# Designing a minibinder for an RNase H type-1 domain

The target is an RNase H type-1 domain-containing protein from Microthlaspi erraticum.

Target sequence: MDVMESAIAEARTWAAAQTVVERVNLDCSTQLRHVPLGECCQIDGAWKALECRAGLGWYNFDPESGSTLVGSSNLRRGLSPLQTELEALVWAMQSMLVQNKRRMNFQIDCAPLVTMVSKPAEWQAFAILLDEVEKCRRMFQAFSLSHIPRTKNTKADKLARIARDQPHDVYYINSIPPVLLPEPV

Starting binder: QELTDEQWDELDSAARMKMEENVELLQADTPEARRFRRLAARYSDERENDDASEESYRALINFGQ

Structure prediction before any mutation:
């Protein structure tokens, strides 16, 4: 079994273990079954082989308050797409902690990243970034990282791509997105 | 023949892992590295334009075979 097939199998197992069965509170009103269990932060990295910059994006949504916060920034393009996804995760976690949001469900469409975070000792090339992930994780009161399909990560994707495509440095955090974001599917 | 979301996610994971396994080709300036980077760029462009093809993903995944 090659490393690629093993990484895919581990990602599927980890993602399945992180699946949350949603329960709806029926005492107050009839609710749609598709109500998120808690505050979430969707994450994406935007990396292209021929570009000078990579982009980082996150989209935070609190279903109880309806509040949103978005992040969009760019940086020197790292060595690989996986490095950029990990950089996006680190920035998203740091950003949520700065906002004093200590209970968070992080979501990403990169299954290998989810596996890597669950087994950081196997990824020495990313040790510095993974150490930062672990340091941040310990500061959360409630933390999860799970895989979502790419079709459900379109807001974070757009935020990352827009920042990557700018001809100048970008660091944007605001409740108002810098551009119109895709509607939920 | 339409792939499911899970099947696309599996191909995407394999493509990402292929690039990580060959990160030196993403940096080098050899004919082989330039070919690899063109495959990686095609993959990225198709993902972003919602125009993904199984052919481009597998071409990247099978590079060097």
């Amino acid at each position: 079994m090659d490393v690629m097939e093993s990484a895919i199998a581990e990602a599927r197992t980890w993602a399945a273990a992180q699946t949350v069965v949603e329960r709806v509170n029926l005492d107050c009103s009839t609710q749609l079954r598709h109500v998120p269990l808690g505050e979430c932060c969707q994450i994406d990295g935007a990396w292209k082989a021929l570009e000078c910059r990579a982009g980082l994006g996150w989209y935070n949504f609190d279903p109880e308050s309806g509040s949103t916060l978005v992040g969009s920034s760019n940086l020197r393009r790292g060595l690989s797409p996986l490095q950029t996804e990990l950089e996006a995760l680190v920035w998203a976690m740091q950003s949520m902690l700065v906002q004093n949001k200590r209970r968070m469900n992080f979501q990403i469409d990169c299954a290998p990243l989810v596996t890597m975070v669950s087994k950081p000792a196997e990824w020495q090339a990313f040790a510095i970034l993974l150490d930062e992930v672990e340091k941040c994780r310990r500061m959360f009161q409630a933390f999860s990282l799970s895989h979502i399909p790419r079709t459900k990560n379109t807001k974070a994707d757009k935020l990352a791509r827009i920042a990557r495509d700018q001809p100048h440095d970008v660091y944007y955090i605001n409740s108002i997105p810098p551009v119109l974001l895709p509607e939920p599917v | 023949q339409e792939l499911t979301d899970e099947q696309w996610d599996e191909l995407d994971s394999a493509a990402r892992m292929k690039m990580e396994e060959n990160v030196e080709l993403l940096q080098a300036d050899t004919p082989e590295a330039r070919r690899f980077r063109r495959l990686a760029a095609r993959y990225s462009d198709e993902r972003e334009n919602d125009d993904a093809s199984e052919e481009s993903y597998r071409a990247l995944i099978n590079f060097g075979q």

All structures here, and all gains, losses and ties in binding, were computed rather than measured.

## Both helices and the target's charged residues

In the presence of M19→F and E48→Y, predicted binding appeared greatly diminished. In the starting binder, M19 on helix 1 lay against target P81, while E48 on helix 2 formed salt bridges with target K48 and R164. The mutant could not be placed reliably, and neither replacement could be blamed individually.

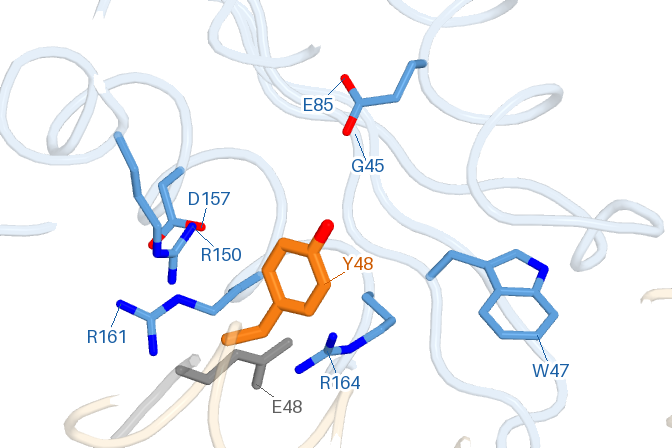
E48→Y, overlaid on the starting pose near target R161 and R164, with the old side chain gray, the new one orange and target residues blue. Each close-up shows one of several predicted models, with close polar atoms joined by dashes; the description keeps to bonds found in a majority of the models.

When the binder underwent R16→Y, its complex was predicted to form more readily. The helix 1 arginine had made salt bridges with target E85 and D109 and touched C110. Tyrosine kept C110, hydrogen-bonded to E85 and added packing against P81 and L82. A ring with a polar tip probably suited this partly nonpolar, partly acidic patch. This mutant became the reference.

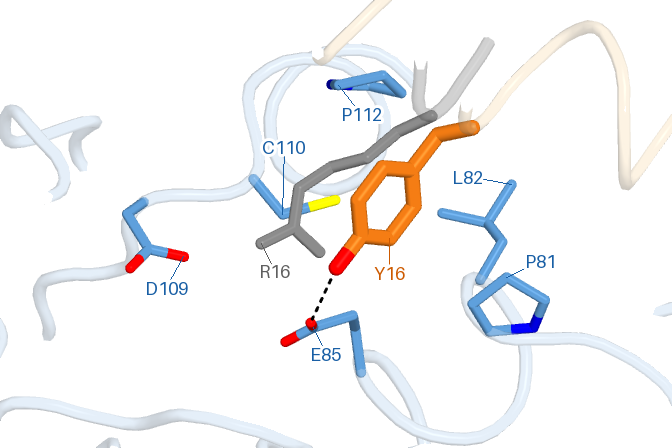
R16→Y among target P81, L82, E85, D109 and C110.

## Around the target loops at W47–L50 and L79–S80

For E20→R with A41→L, predicted binding held. On helix 1, arginine preserved E20's packing against target L82 and F126 but lost its hydrogen bond to S80. On helix 2, leucine reached target K48 and A49, where alanine had made no lasting contact. Binder Q27 also let go of target L79. Gains and losses may have cancelled, and the reference stayed.

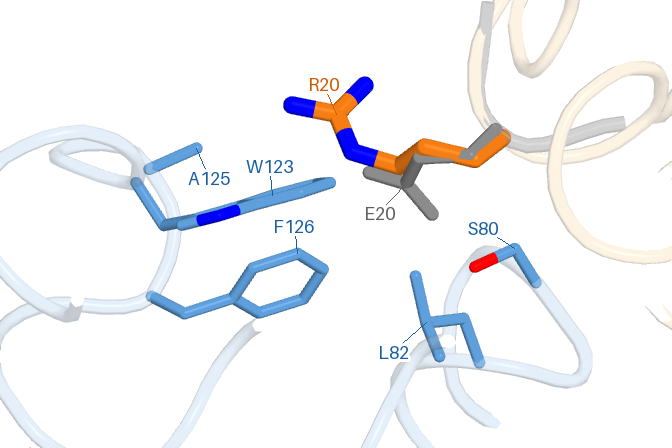
E20→R beside target S80, L82 and F126.

With V23→W, the binder was expected to bind less tightly. Valine on helix 1 had rested on target L79, and tryptophan also reached L50 and S80. However, the binder shifted: its M19 gained target W47, while L26 lost S80 and Q27 lost L79. The ring was probably too bulky to fit without displacing its neighbours.

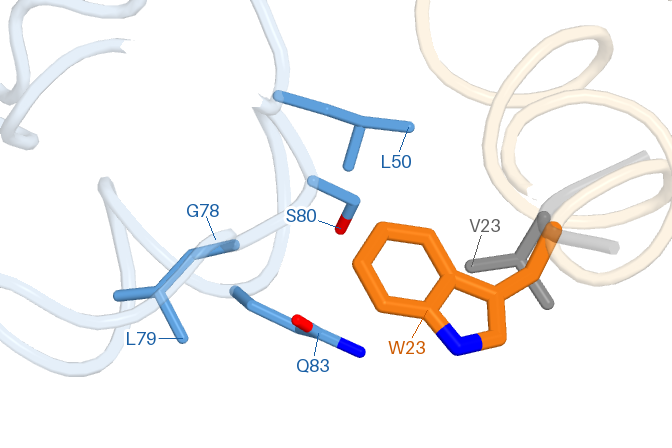
V23→W beside target L50, L79 and S80.

Against the reference, A40→L with A41→G was computed to be about equivalent. Neither helix 2 alanine had touched the target consistently. Leucine found target W47 and glycine added nothing, while binder Y16 lost target L82 and Q27 lost L79. Neither replacement was kept.

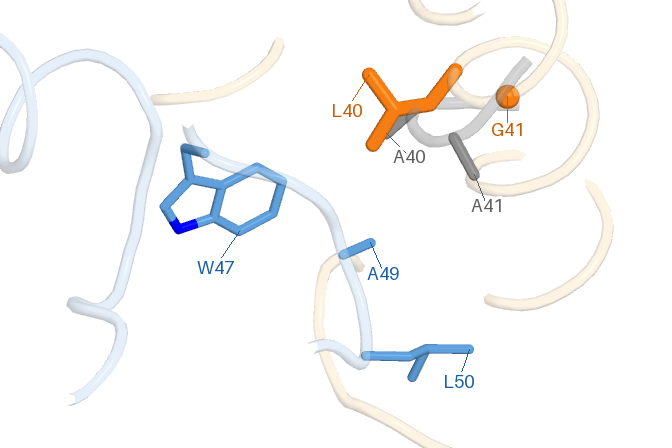
A40→L and A41→G near target W47, A49 and L50.

## Facing target E85, D109 and the arginines

In the presence of Y16→I and R47→Y, predicted binding appeared essentially unaffected. Isoleucine retained only target L82 from tyrosine's patch. On helix 2, Y47 still leaned on target R150 but lost R47's hydrogen bond to it and its salt bridge with D109. Binder D12 and Y57 gained polar contacts with R150, perhaps compensating. The reference kept Y16 and R47.

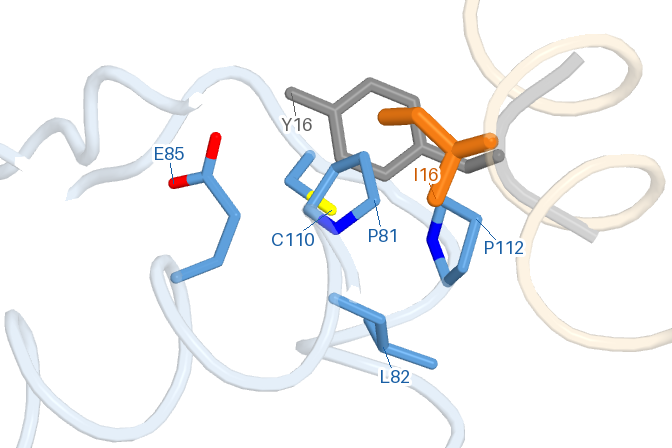
Y16→I among target P81, L82, E85 and C110.

When the binder underwent E48→R, the complex was predicted to form less readily. In the reference, glutamate paired with target K48, R161 and R164. Arginine traded these for a salt bridge to target D157, although it still touched R161. A positive charge probably sat poorly in this basic cluster.

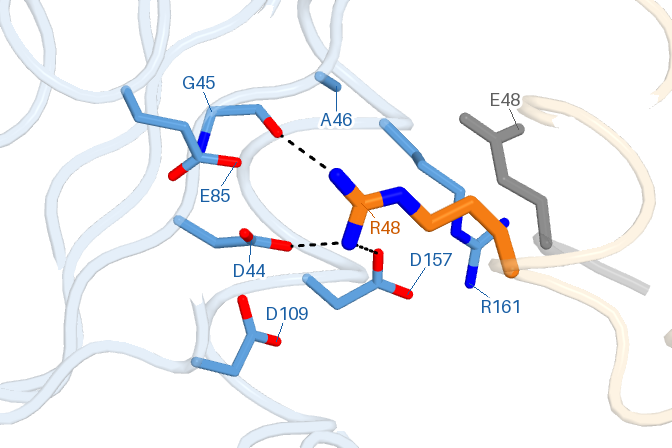
E48→R near target D157 and R161.

For R47→M, predicted binding held. Methionine kept the packing and backbone hydrogen bond with target R150. It gave up the salt bridge to target D109 but also removed a positive charge beside R150, so the electrostatic effects may have balanced. R47 was retained.

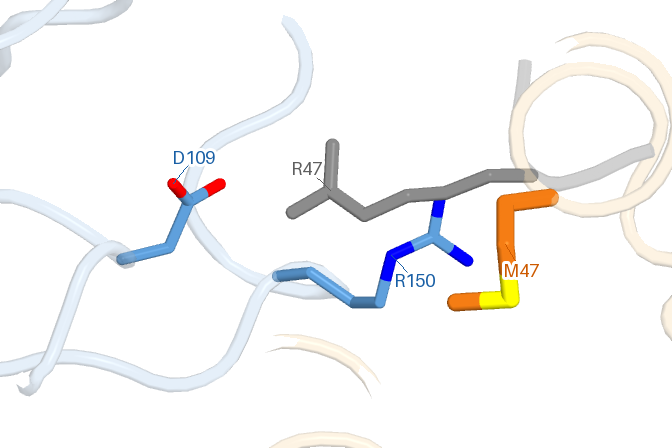
R47→M beside target D109 and R150.

## The nonpolar contacts and their polar edges

With E20→D and L26→G, the binder was expected to bind far less tightly. Aspartate preserved glutamate's contacts with target S80, L82 and F126, whereas glycine lost leucine's packing on W47 and S80. The pose moved, breaking the binder's Q27 hydrogen bond and R47 salt bridge and bringing its N-terminal end against target I8, A11 and T151. Glycine, which removes a side chain and can destabilize helix 1, was the likelier cause, but it was not tested alone.

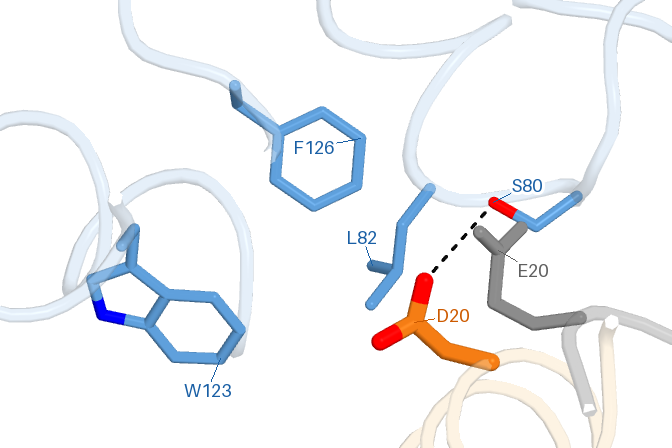
E20→D beside target S80, L82 and F126.

Set against the reference, M17→I gave roughly equivalent predicted binding. Methionine on helix 1 touched target P112 and W123, while the shorter isoleucine reached only P112. The W123 contact therefore seemed dispensable, though M17 stayed.

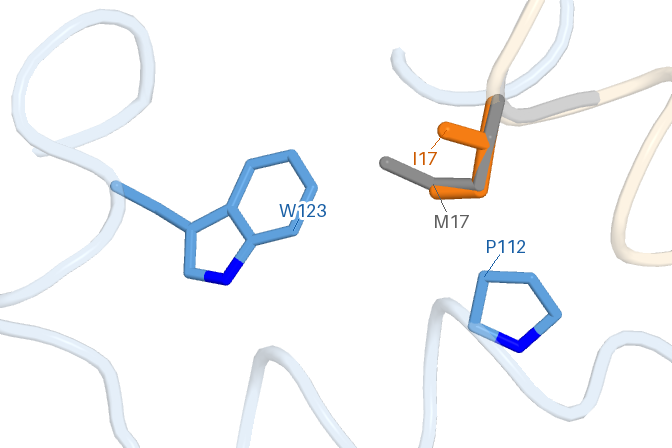
M17→I beside target P112 and W123.

In the presence of V23→S and S44→E, modelled binding appeared about the same. Serine at 23 only grazed target L79 and S80. On helix 2, glutamate turned S44's faint contact with target W47 and K48 into packing and hydrogen-bonded to the A49 backbone. That may have offset losses elsewhere, as binder Y16, L26 and R47 parted from target L82, S80 and D109, respectively. Neither replacement was adopted.

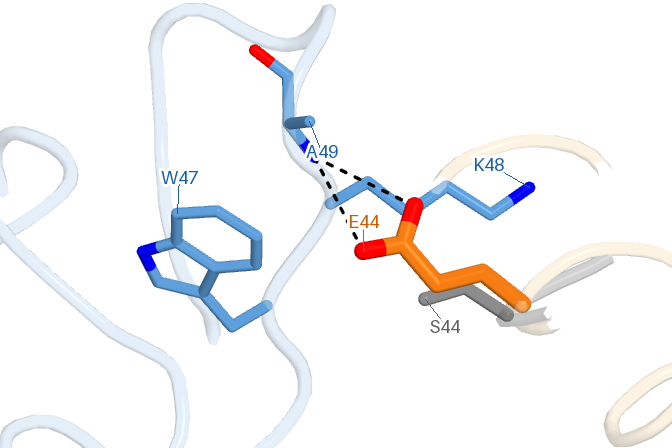
S44→E beside target W47, K48 and A49.

When the binder underwent E10→A and E20→Q, the complex was predicted to form about as readily. Position 10 on helix 1 made no stable contact either way. Glutamine reproduced E20's hydrogen bond to target S80 and its packing on L82 and F126, suggesting that the charge was unnecessary. Binder Y16 slipped off L82, and the reference was unchanged.

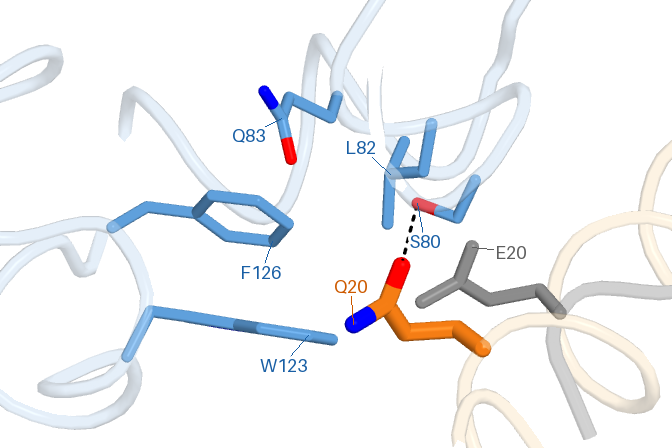
E20→Q beside target S80, L82 and F126.

## Along the target's K48 loop and basic patch

For D9→E with A41→E, predicted binding improved. On helix 1, D9 had rested on target H147, whereas E9 merely brushed H147, P149 and R150. Unlike alanine, E41 packed against target K48 and L50 and hydrogen-bonded to the backbone of A49 and L50. A carboxylate can accept hydrogen bonds from a loop's exposed amides, making E41 the more plausible contributor, although the pair was never separated. Both replacements entered the new reference.

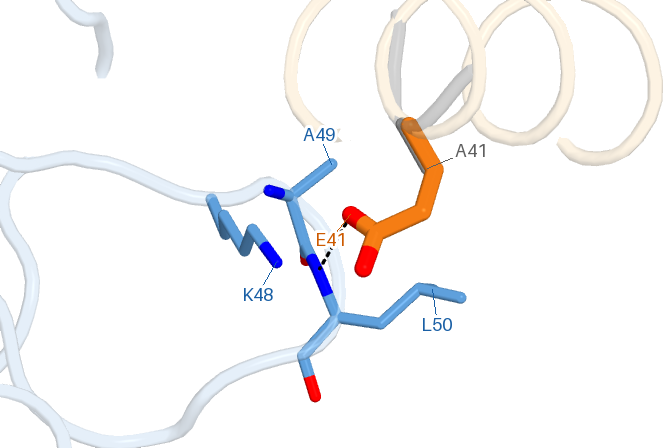
A41→E beside target K48, A49 and L50.

With Y16→K and E48→Y, the binder was expected to bind much less tightly. Lysine made a salt bridge with target E85 and kept C110 but lost P81. Y48 touched target D157 in place of R161 and R164. Binder E9 gained a backbone hydrogen bond from its contact with target R150, while E41 lost its bond to A49. Both mutants carrying Y48 fared poorly, consistent with a need for acid there, though each had another replacement.

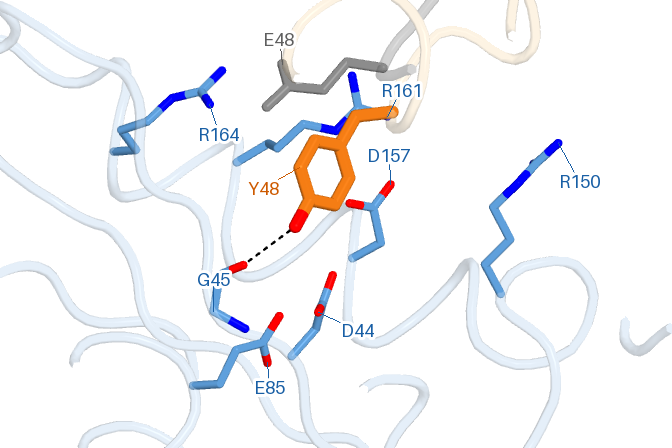
E48→Y near target D157, R161 and R164.

Compared with the reference, E48→D was computed to be about equivalent. Aspartate kept the salt bridge to target R164 and the packing and backbone hydrogen bond with R161, and it also paired with target K48. Charge appeared to matter more than length here. The reference retained E48.

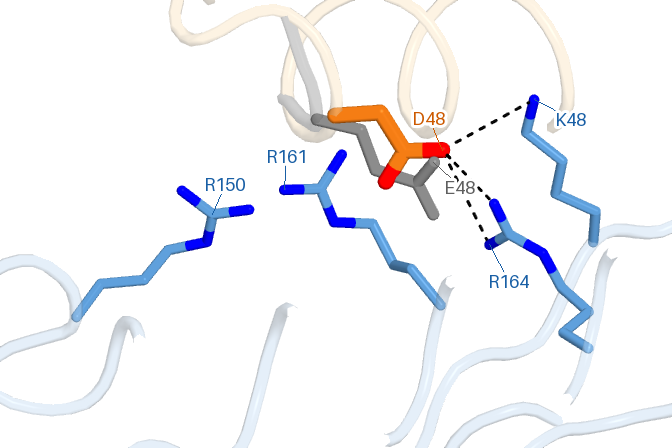
E48→D among target K48, R161 and R164.

In the presence of R37→Y and R47→Y, predicted binding appeared diminished. On helix 2, Y37 extended arginine's contact with target A49 to L50, but binder E41 lost its A49 hydrogen bond and L50 packing. Y47 again touched target R150 without the hydrogen bond. Since Y47 had been tolerated in another pairing, Y37 may have crowded E41, although this was not isolated. Both arginines stayed.

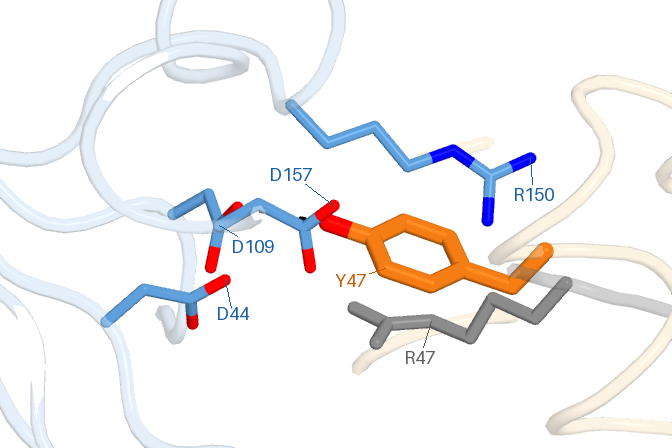
R47→Y near target D109 and R150.

## The whole interface

The best design combined D9→E, R16→Y and A41→E. It had a confidently modelled interface and was predicted to bind far better than the starting binder.

Final binder: QELTDEQWEELDSAAYMKMEENVELLQADTPEARRFRRLAERYSDERENDDASEESYRALINFGQ

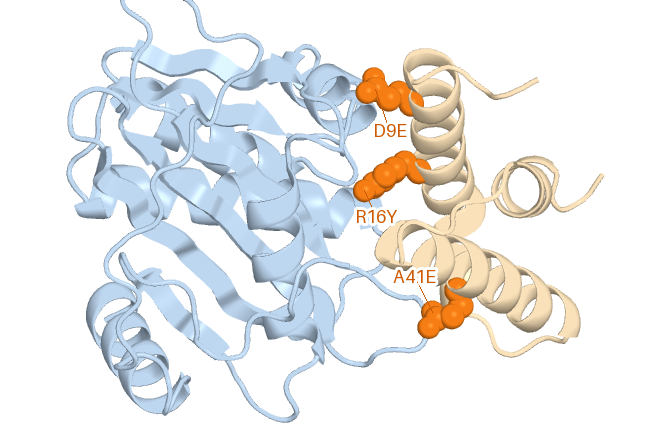
The final complex, with the target pale blue, the binder pale orange and the replaced side chains as orange spheres.

On binder helix 1, the predictions favored tyrosine over arginine at 16, packing on target P81 and C110 while hydrogen-bonding to E85, though isoleucine was tolerated in one pairing. They supported a modest side chain at 23 against target L79 and, less certainly, keeping leucine at 26 against W47. Positions 17 and 20 seemed more permissive.

On binder helix 2, the predictions favored glutamate or aspartate at 48, facing target R161 and R164. Glutamate at 41, bonded to the target's A49–L50 backbone, also seemed helpful, though it was tested only alongside E9. Position 47 did not appear to need a charge.

The predictions argued against tryptophan at binder position 23 and arginine at 48. With evidence only from paired replacements, they also discouraged tyrosine at 48, glycine at 26 and tyrosine at 37.